Scientist: How does a nanobody grip a helical surface where charged side chains surround a few greasy ones? That is the problem at this site on the exodeoxyribonuclease 7 small subunit from Dialister.

The target, possibly one domain of the protein, is: METEKMSFEEGLQSLKEQVAMLEKGNLPLDEALKVFRDAVDVGRFCNKKLEMAETEVQKIVEDADGFTLEDFEEK

The starting nanobody is: QVQLVESGGGLVQAGGSLRLSCAASGSISSIYSMGWYRQAPGKERELVAAILSVSGSTYYADSVKGRFTISRDNAKNTVYLQMNSLKPEDTAVYYCAADDLELNRQYWGQGTQVTVSS

Modelled complex:
Amino acid sequence: METEKMSFEEGLQSLKEQVAMLEKGNLPLDEALKVFRDAVDVGRFCNKKLEMAETEVQKIVEDADGFTLEDFEEK
Amino acid sequence: QVQLVESGGGLVQAGGSLRLSCAASGSISSIYSMGWYRQAPGKERELVAAILSVSGSTYYADSVKGRFTISRDNAKNTVYLQMNSLKPEDTAVYYCAADDLELNRQYWGQGTQVTVSS
């Protein structure tokens, strides 16, 4: 599963699908491991998206509360 | 409601090929997986192949891996099973199935007979 072009919402839906597939329990062991590995990769992608979103939320809160972003070499 | 209509079964000699089709219609927005199962006389129904809706990832039973390929055409809401290098032990009724995530329900077609003669 290539995750580099997924939206966060597509990642969550993919994860739900992968979990549902595992819960059916009708795959051979090798294929169940493939589903699990695919799910781990999607889960890492979703976590990365959440971390980026948390950073954006912090910037918004800081601006709303009168905090300013530190100048990181901006003119 | 989801309706599944299979086609493409028949009689074929060992070593031959068949392509099964399954067209889905109805309330398909929460279907997360489509696939094929088969049931030979005196045996339990077994998963043959599945394809996931969002990822497009495919999964196969060990007995068909390398010989069968599942694919889909999203424009037609149709799933295909390309069956190559057929063996007499592949003889079974093949069923299309669709899995609904929200209703936790599985829908079935009526089945299509595949017979592989030696």

Colleague: It needs to cover the nonpolar patches without stranding charges away from water. The structures and binding effects here all come from computation, not measurement. Numbering runs sequentially along each chain, not by an antibody scheme.

Scientist: Substitutions are all in the binder. What does Gln106Glu do in CDR3?

Colleague: Computed binding is essentially unchanged. Glutamine only grazes the target's Lys24, whereas glutamate forms a salt bridge with it. The bridge may merely repay the cost of taking the charges partly out of water. The starting design stays.

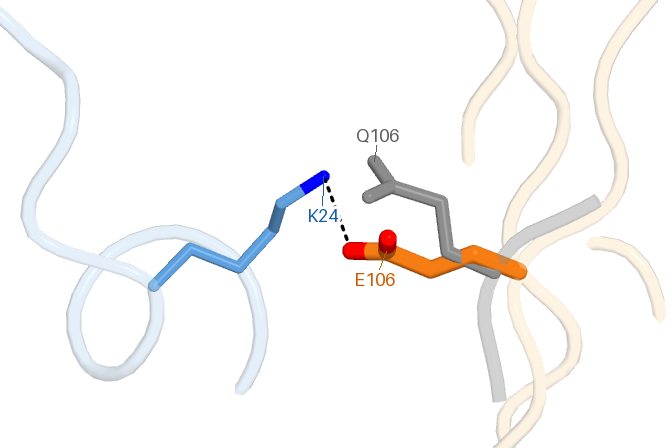
Gln106Glu beside target Lys24, with the old side chain gray, the new one orange and target residues blue. Dashes in these pictures mark polar contacts in a single prediction; some don't hold up in repeat predictions, and the text doesn't count them.

Scientist: And Tyr32Ser, in CDR1?

Colleague: The modelled interface improves, making this the best design so far. Tyrosine lies against the target's Glu17 and Ala20; serine keeps only Glu17. Binder residues Ala50, Leu52 and Leu101 gain contact with target Met21, Glu17 and Ala20, respectively. Some contacts go, including binder Tyr37's hydrogen bond to target Asn26, but removing the ring perhaps lets the neighbors settle better.

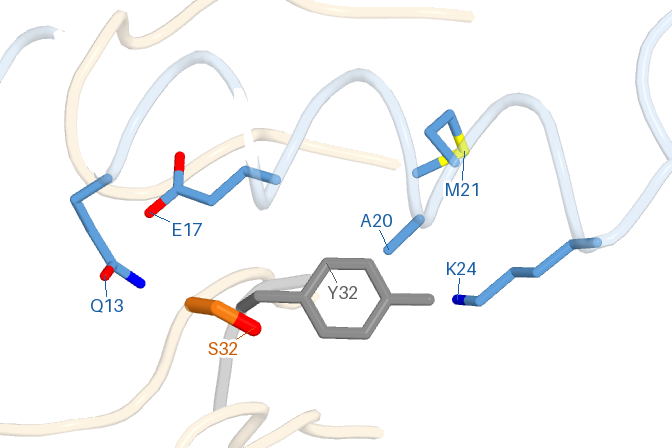
Tyr32Ser with target Glu17, Ala20 and Met21.

Scientist: With Ser32 in place, what about Leu52His in CDR2?

Colleague: It ranks far worse and is dropped. Leucine rests against the target's Glu17 and Gln18, while the histidine mutant has no reliable binding pose. A flat, polar ring may be a poor substitute for leucine's nonpolar shape.

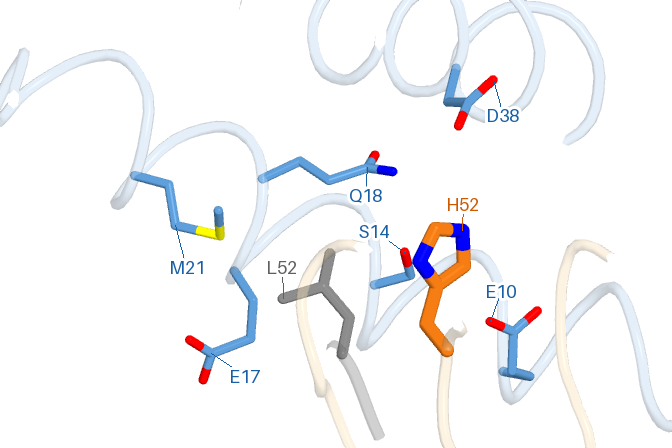
Leu52His with target Glu17, Gln18 and Met21.

Scientist: How does Leu101Tyr fare in CDR3?

Colleague: Computed binding goes down sharply, so leucine stays. It covers the target's Lys16, Glu17 and Ala20, whereas the tyrosine mutant cannot be placed with confidence. The ring may be too bulky here.

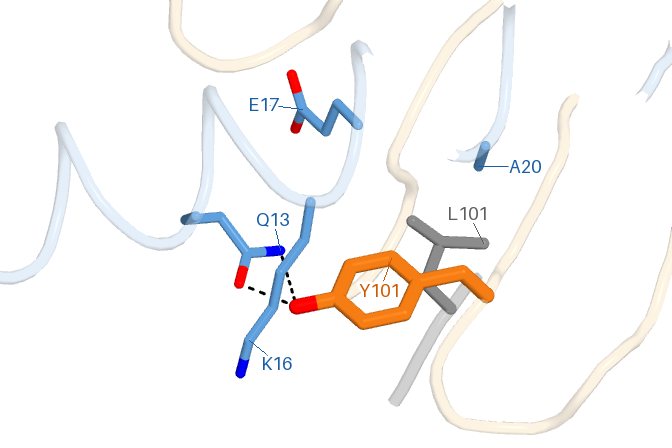
Leu101Tyr with target Lys16, Glu17 and Ala20.

Scientist: What happens with Ala50Tyr, in CDR2?

Colleague: This mutant underperforms in silico and is set aside. Alanine touches the target's Met21, and tyrosine reaches Lys24 too. Binder Ser53 gains a hydrogen bond to target Glu17, but binder Tyr37 loses its bond to Lys24, Val54 its packing on Glu17, and Glu102 its salt bridge to target Lys16. The ring seems to disturb its surroundings.

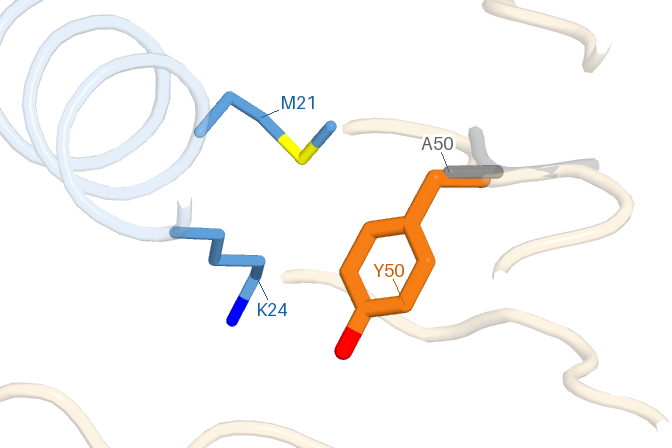
Ala50Tyr with target Met21 and Lys24.

Scientist: And Leu101Val?

Colleague: It ranks about level, and leucine is retained. Valine still touches the target's Ala20 but no longer reaches Lys16 or Glu17, suggesting that a modest aliphatic group over Ala20 is enough.

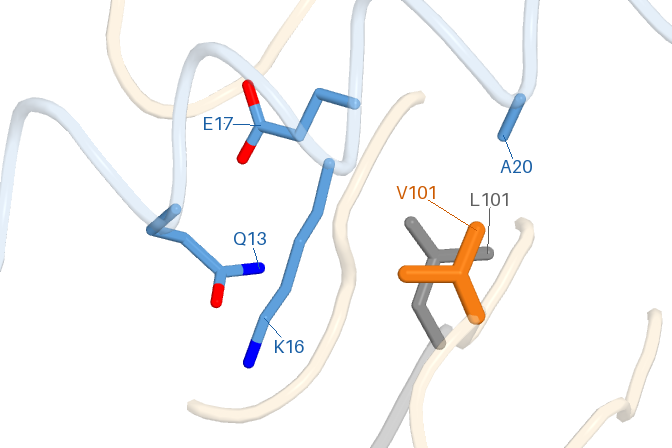
Leu101Val with target Lys16, Glu17 and Ala20.

Scientist: What does Ser53Arg do in CDR2?

Colleague: The prediction hardly moves, so it isn't adopted. Arginine preserves serine's backbone hydrogen bond to the target's Glu17 and adds a salt bridge there, while binder Tyr37 loses its bond to target Lys24. Pairing the charges brings no apparent net benefit.

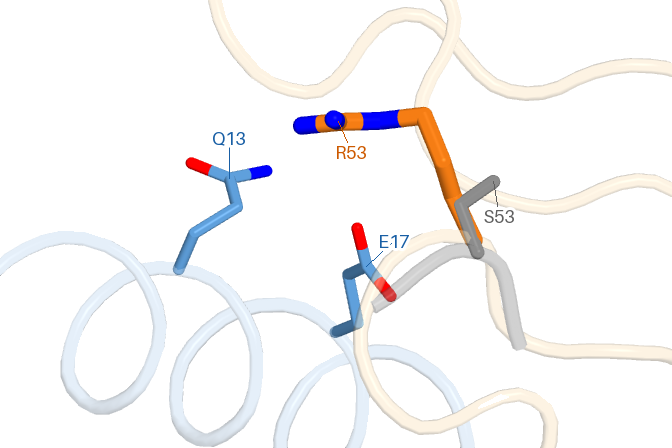
Ser53Arg with target Gln13 and Glu17.

Scientist: And next door, Val54Ser?

Colleague: The modelled interface deteriorates, and valine stays. It packs against the target's Glu10, Gln13, Ser14 and Glu17. Serine keeps the backbone hydrogen bond to Glu17 but packs only on Gln13 and Ser14. Valine's methyl groups probably help by covering the carbon stems of the glutamates.

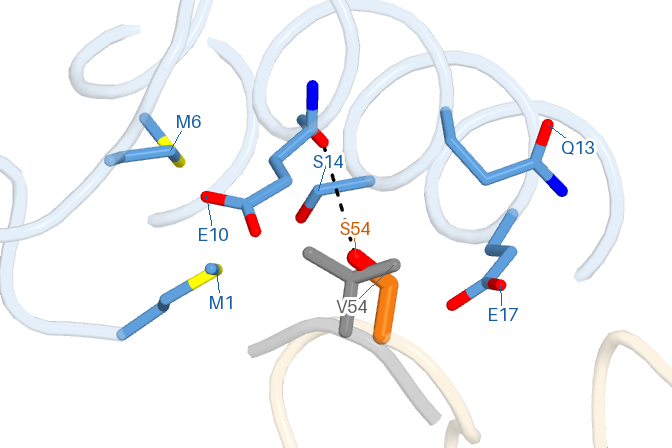
Val54Ser with target Glu10, Gln13, Ser14 and Glu17.

Scientist: How about Asp99Tyr in CDR3?

Colleague: That is predicted to impair binding severely, and it is discarded. Aspartate forms a salt bridge with the target's Lys24; with tyrosine, no dependable pose emerges. Lost charge, added bulk or both could be responsible.

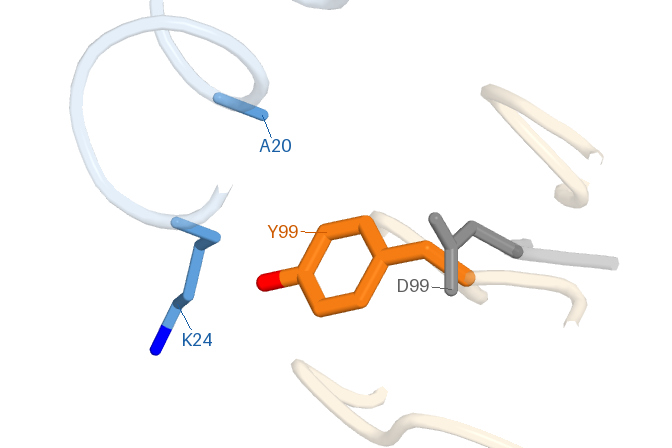
Asp99Tyr with target Ala20 and Lys24.

Scientist: What about Leu52Ile?

Colleague: It ranks far below the best design so far, which stands. Leucine's fit against the target's Glu17 and Gln18 gives way to an uncertain pose. Isoleucine is equally large and greasy but branches nearer the backbone, so shape appears to matter.

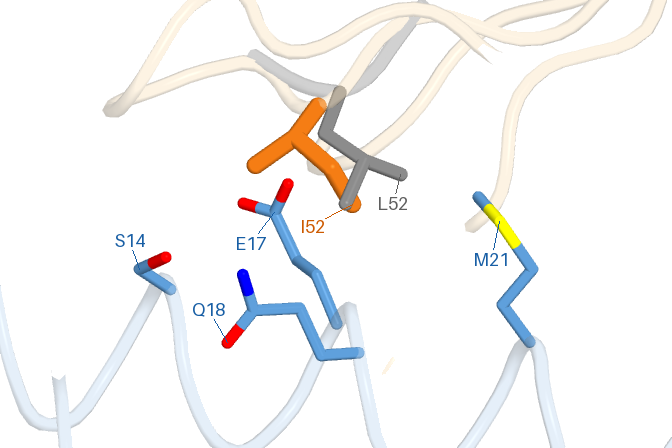
Leu52Ile with target Glu17, Gln18 and Met21.

Scientist: And Ser53Asn?

Colleague: This mutant outperforms in silico and becomes the best design so far. Asparagine makes the same backbone hydrogen bond to the target's Glu17 as serine. Meanwhile, binder Tyr37 and Glu102 lose their links to target Lys24 and Lys16. The contacts don't explain the gain.

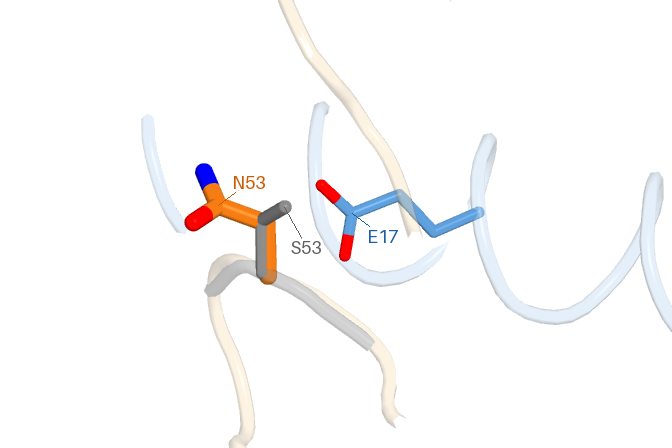
Ser53Asn with target Glu17.

Scientist: On the Tyr32Ser/Ser53Asn design, what does Leu52Gly do?

Colleague: Computed binding drops steeply, so leucine remains. Here it touches the target's Glu17, Gln18 and Met21, and the glycine mutant yields no trustworthy pose. Removing the side chain presumably leaves a gap and loosens the loop.

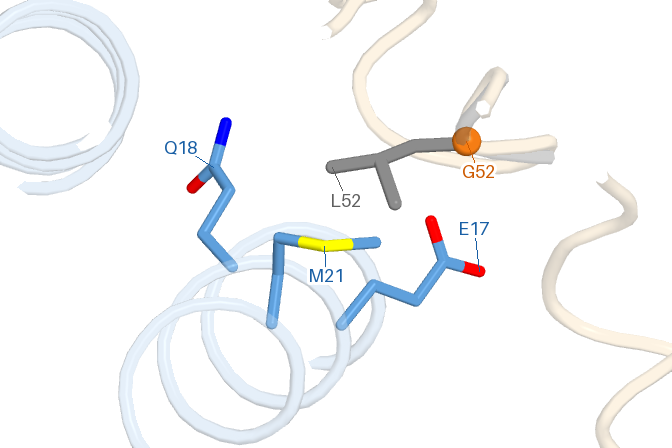
Leu52Gly, laid onto the earlier design's pose, with target Glu17, Gln18 and Met21.

Scientist: What about Tyr59Arg, also in CDR2?

Colleague: It underperforms heavily in silico and is rejected. Tyrosine lies across the target's Leu27, Lys34 and Val35 and hydrogen-bonds to Asp38. With arginine, the complex has no convincing arrangement. Arginine could in principle pair with Asp38, but it likely replaces the ring's packing poorly and puts positive charge near Lys34.

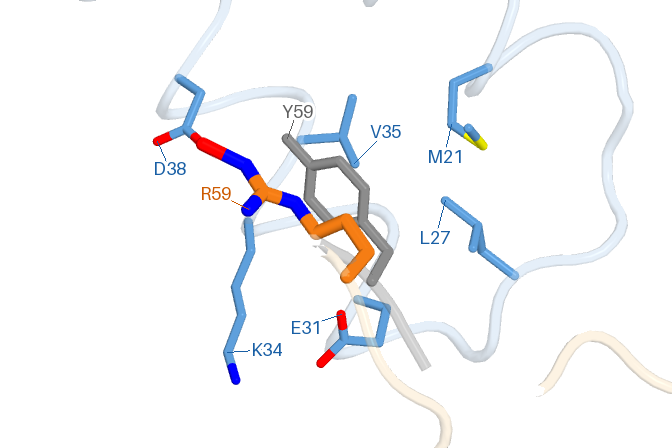
Tyr59Arg with target Leu27, Lys34, Val35 and Asp38.

Scientist: And Ser55Met, in the same loop?

Colleague: It is predicted to improve binding and is carried forward. Serine merely brushes the target's Met1, Ser14, Glu17 and Gln18. Methionine packs against target Met1, Thr3 and Met6, with a backbone-to-backbone hydrogen bond to Met1. Its long, flexible, nonpolar chain plausibly suits those methionines and extends the interface to the target's N-terminus.

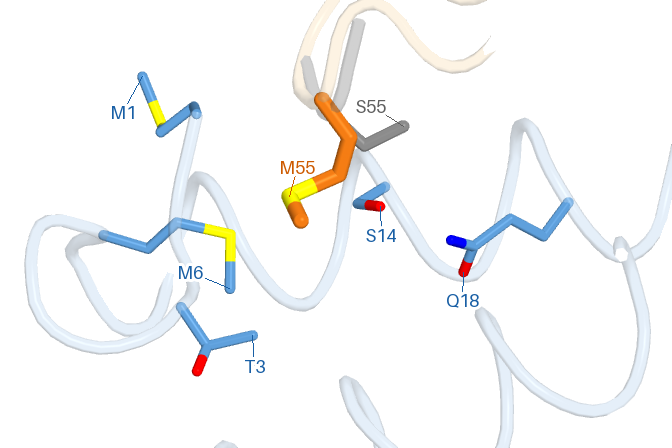
Ser55Met with target Met1, Thr3 and Met6.

Scientist: With Met55 included, how does Ser57Lys do in CDR2?

Colleague: The ranking is much the same, so serine stays. It scarcely reaches the target's Asp38, whereas lysine packs against it and forms a salt bridge. Binder Met55 also trades packing on target Met1 for Ser14, which may offset any benefit.

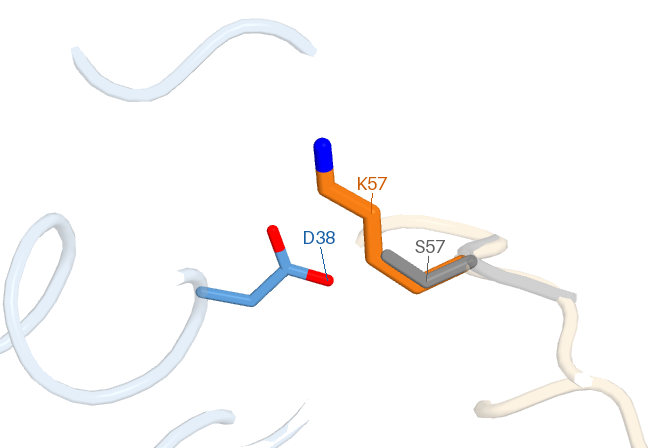
Ser57Lys with target Asp38.

Scientist: What does Leu101Tyr do in this background?

Colleague: It ranks worse and is left out, though this time it has a pose. Tyrosine keeps leucine's contacts with the target's Glu17 and Ala20 but loses Lys16, while binder Tyr37 regains its hydrogen bond to target Lys24. Valine also gave up Lys16 without penalty, so the ring's bulk or shape is the likelier problem.

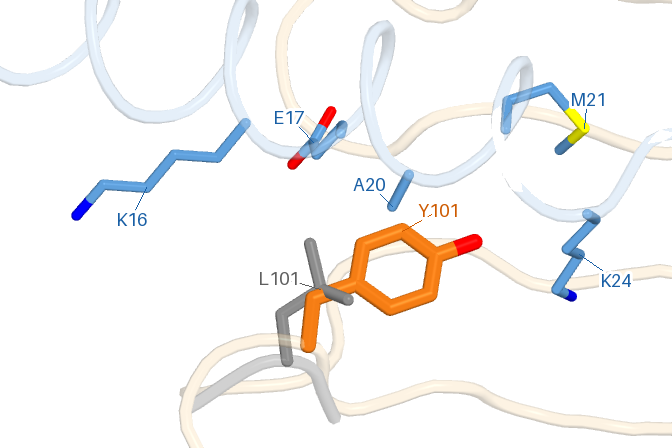
Leu101Tyr with target Lys16, Glu17 and Ala20.

Scientist: Which design is best overall?

Colleague: Tyr32Ser/Ser53Asn/Ser55Met. It ranks far better than the start, although its predicted interface is only moderately confident.

Its sequence is: QVQLVESGGGLVQAGGSLRLSCAASGSISSISSMGWYRQAPGKERELVAAILNVMGSTYYADSVKGRFTISRDNAKNTVYLQMNSLKPEDTAVYYCAADDLELNRQYWGQGTQVTVSS

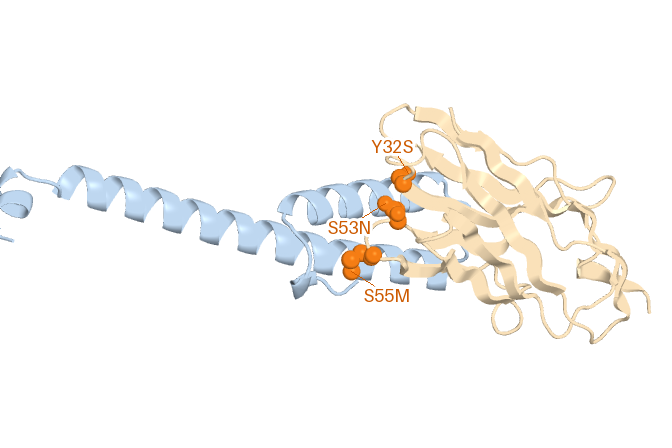
The whole final complex, with the target pale blue, the binder pale orange and the side chains that differ from the start as orange spheres.

Scientist: So what does this target want from a binder?

Colleague: The predictions favor well-fitted packing centered on CDR2. That means binder Leu52 against target Glu17 and Gln18, Val54 along the helix from Glu10 to Glu17, Met55 at the N-terminus, and Tyr59 over Leu27, Lys34 and Val35. Small side chains suit binder positions 32 and 50, asparagine suits 53, and leucine or valine suits 101.

For polar contacts, they favor keeping the backbone hydrogen bonds from binder positions 53 and 54 to target Glu17, and binder Asp99 paired with target Lys24. The binder's Leu47, Thr58, Tyr60, Asp62 and Lys65 also meet the target between Asn26 and Lys34, but their importance is untested.

They argue against tyrosine at binder positions 32, 50, 99 and 101, serine at 54, arginine at 59, and replacing Leu52, even with isoleucine. Extra salt bridges from positions 53, 57 or 106 bring no clear predicted gain, so on this charged surface fit appears to count for more than added charge.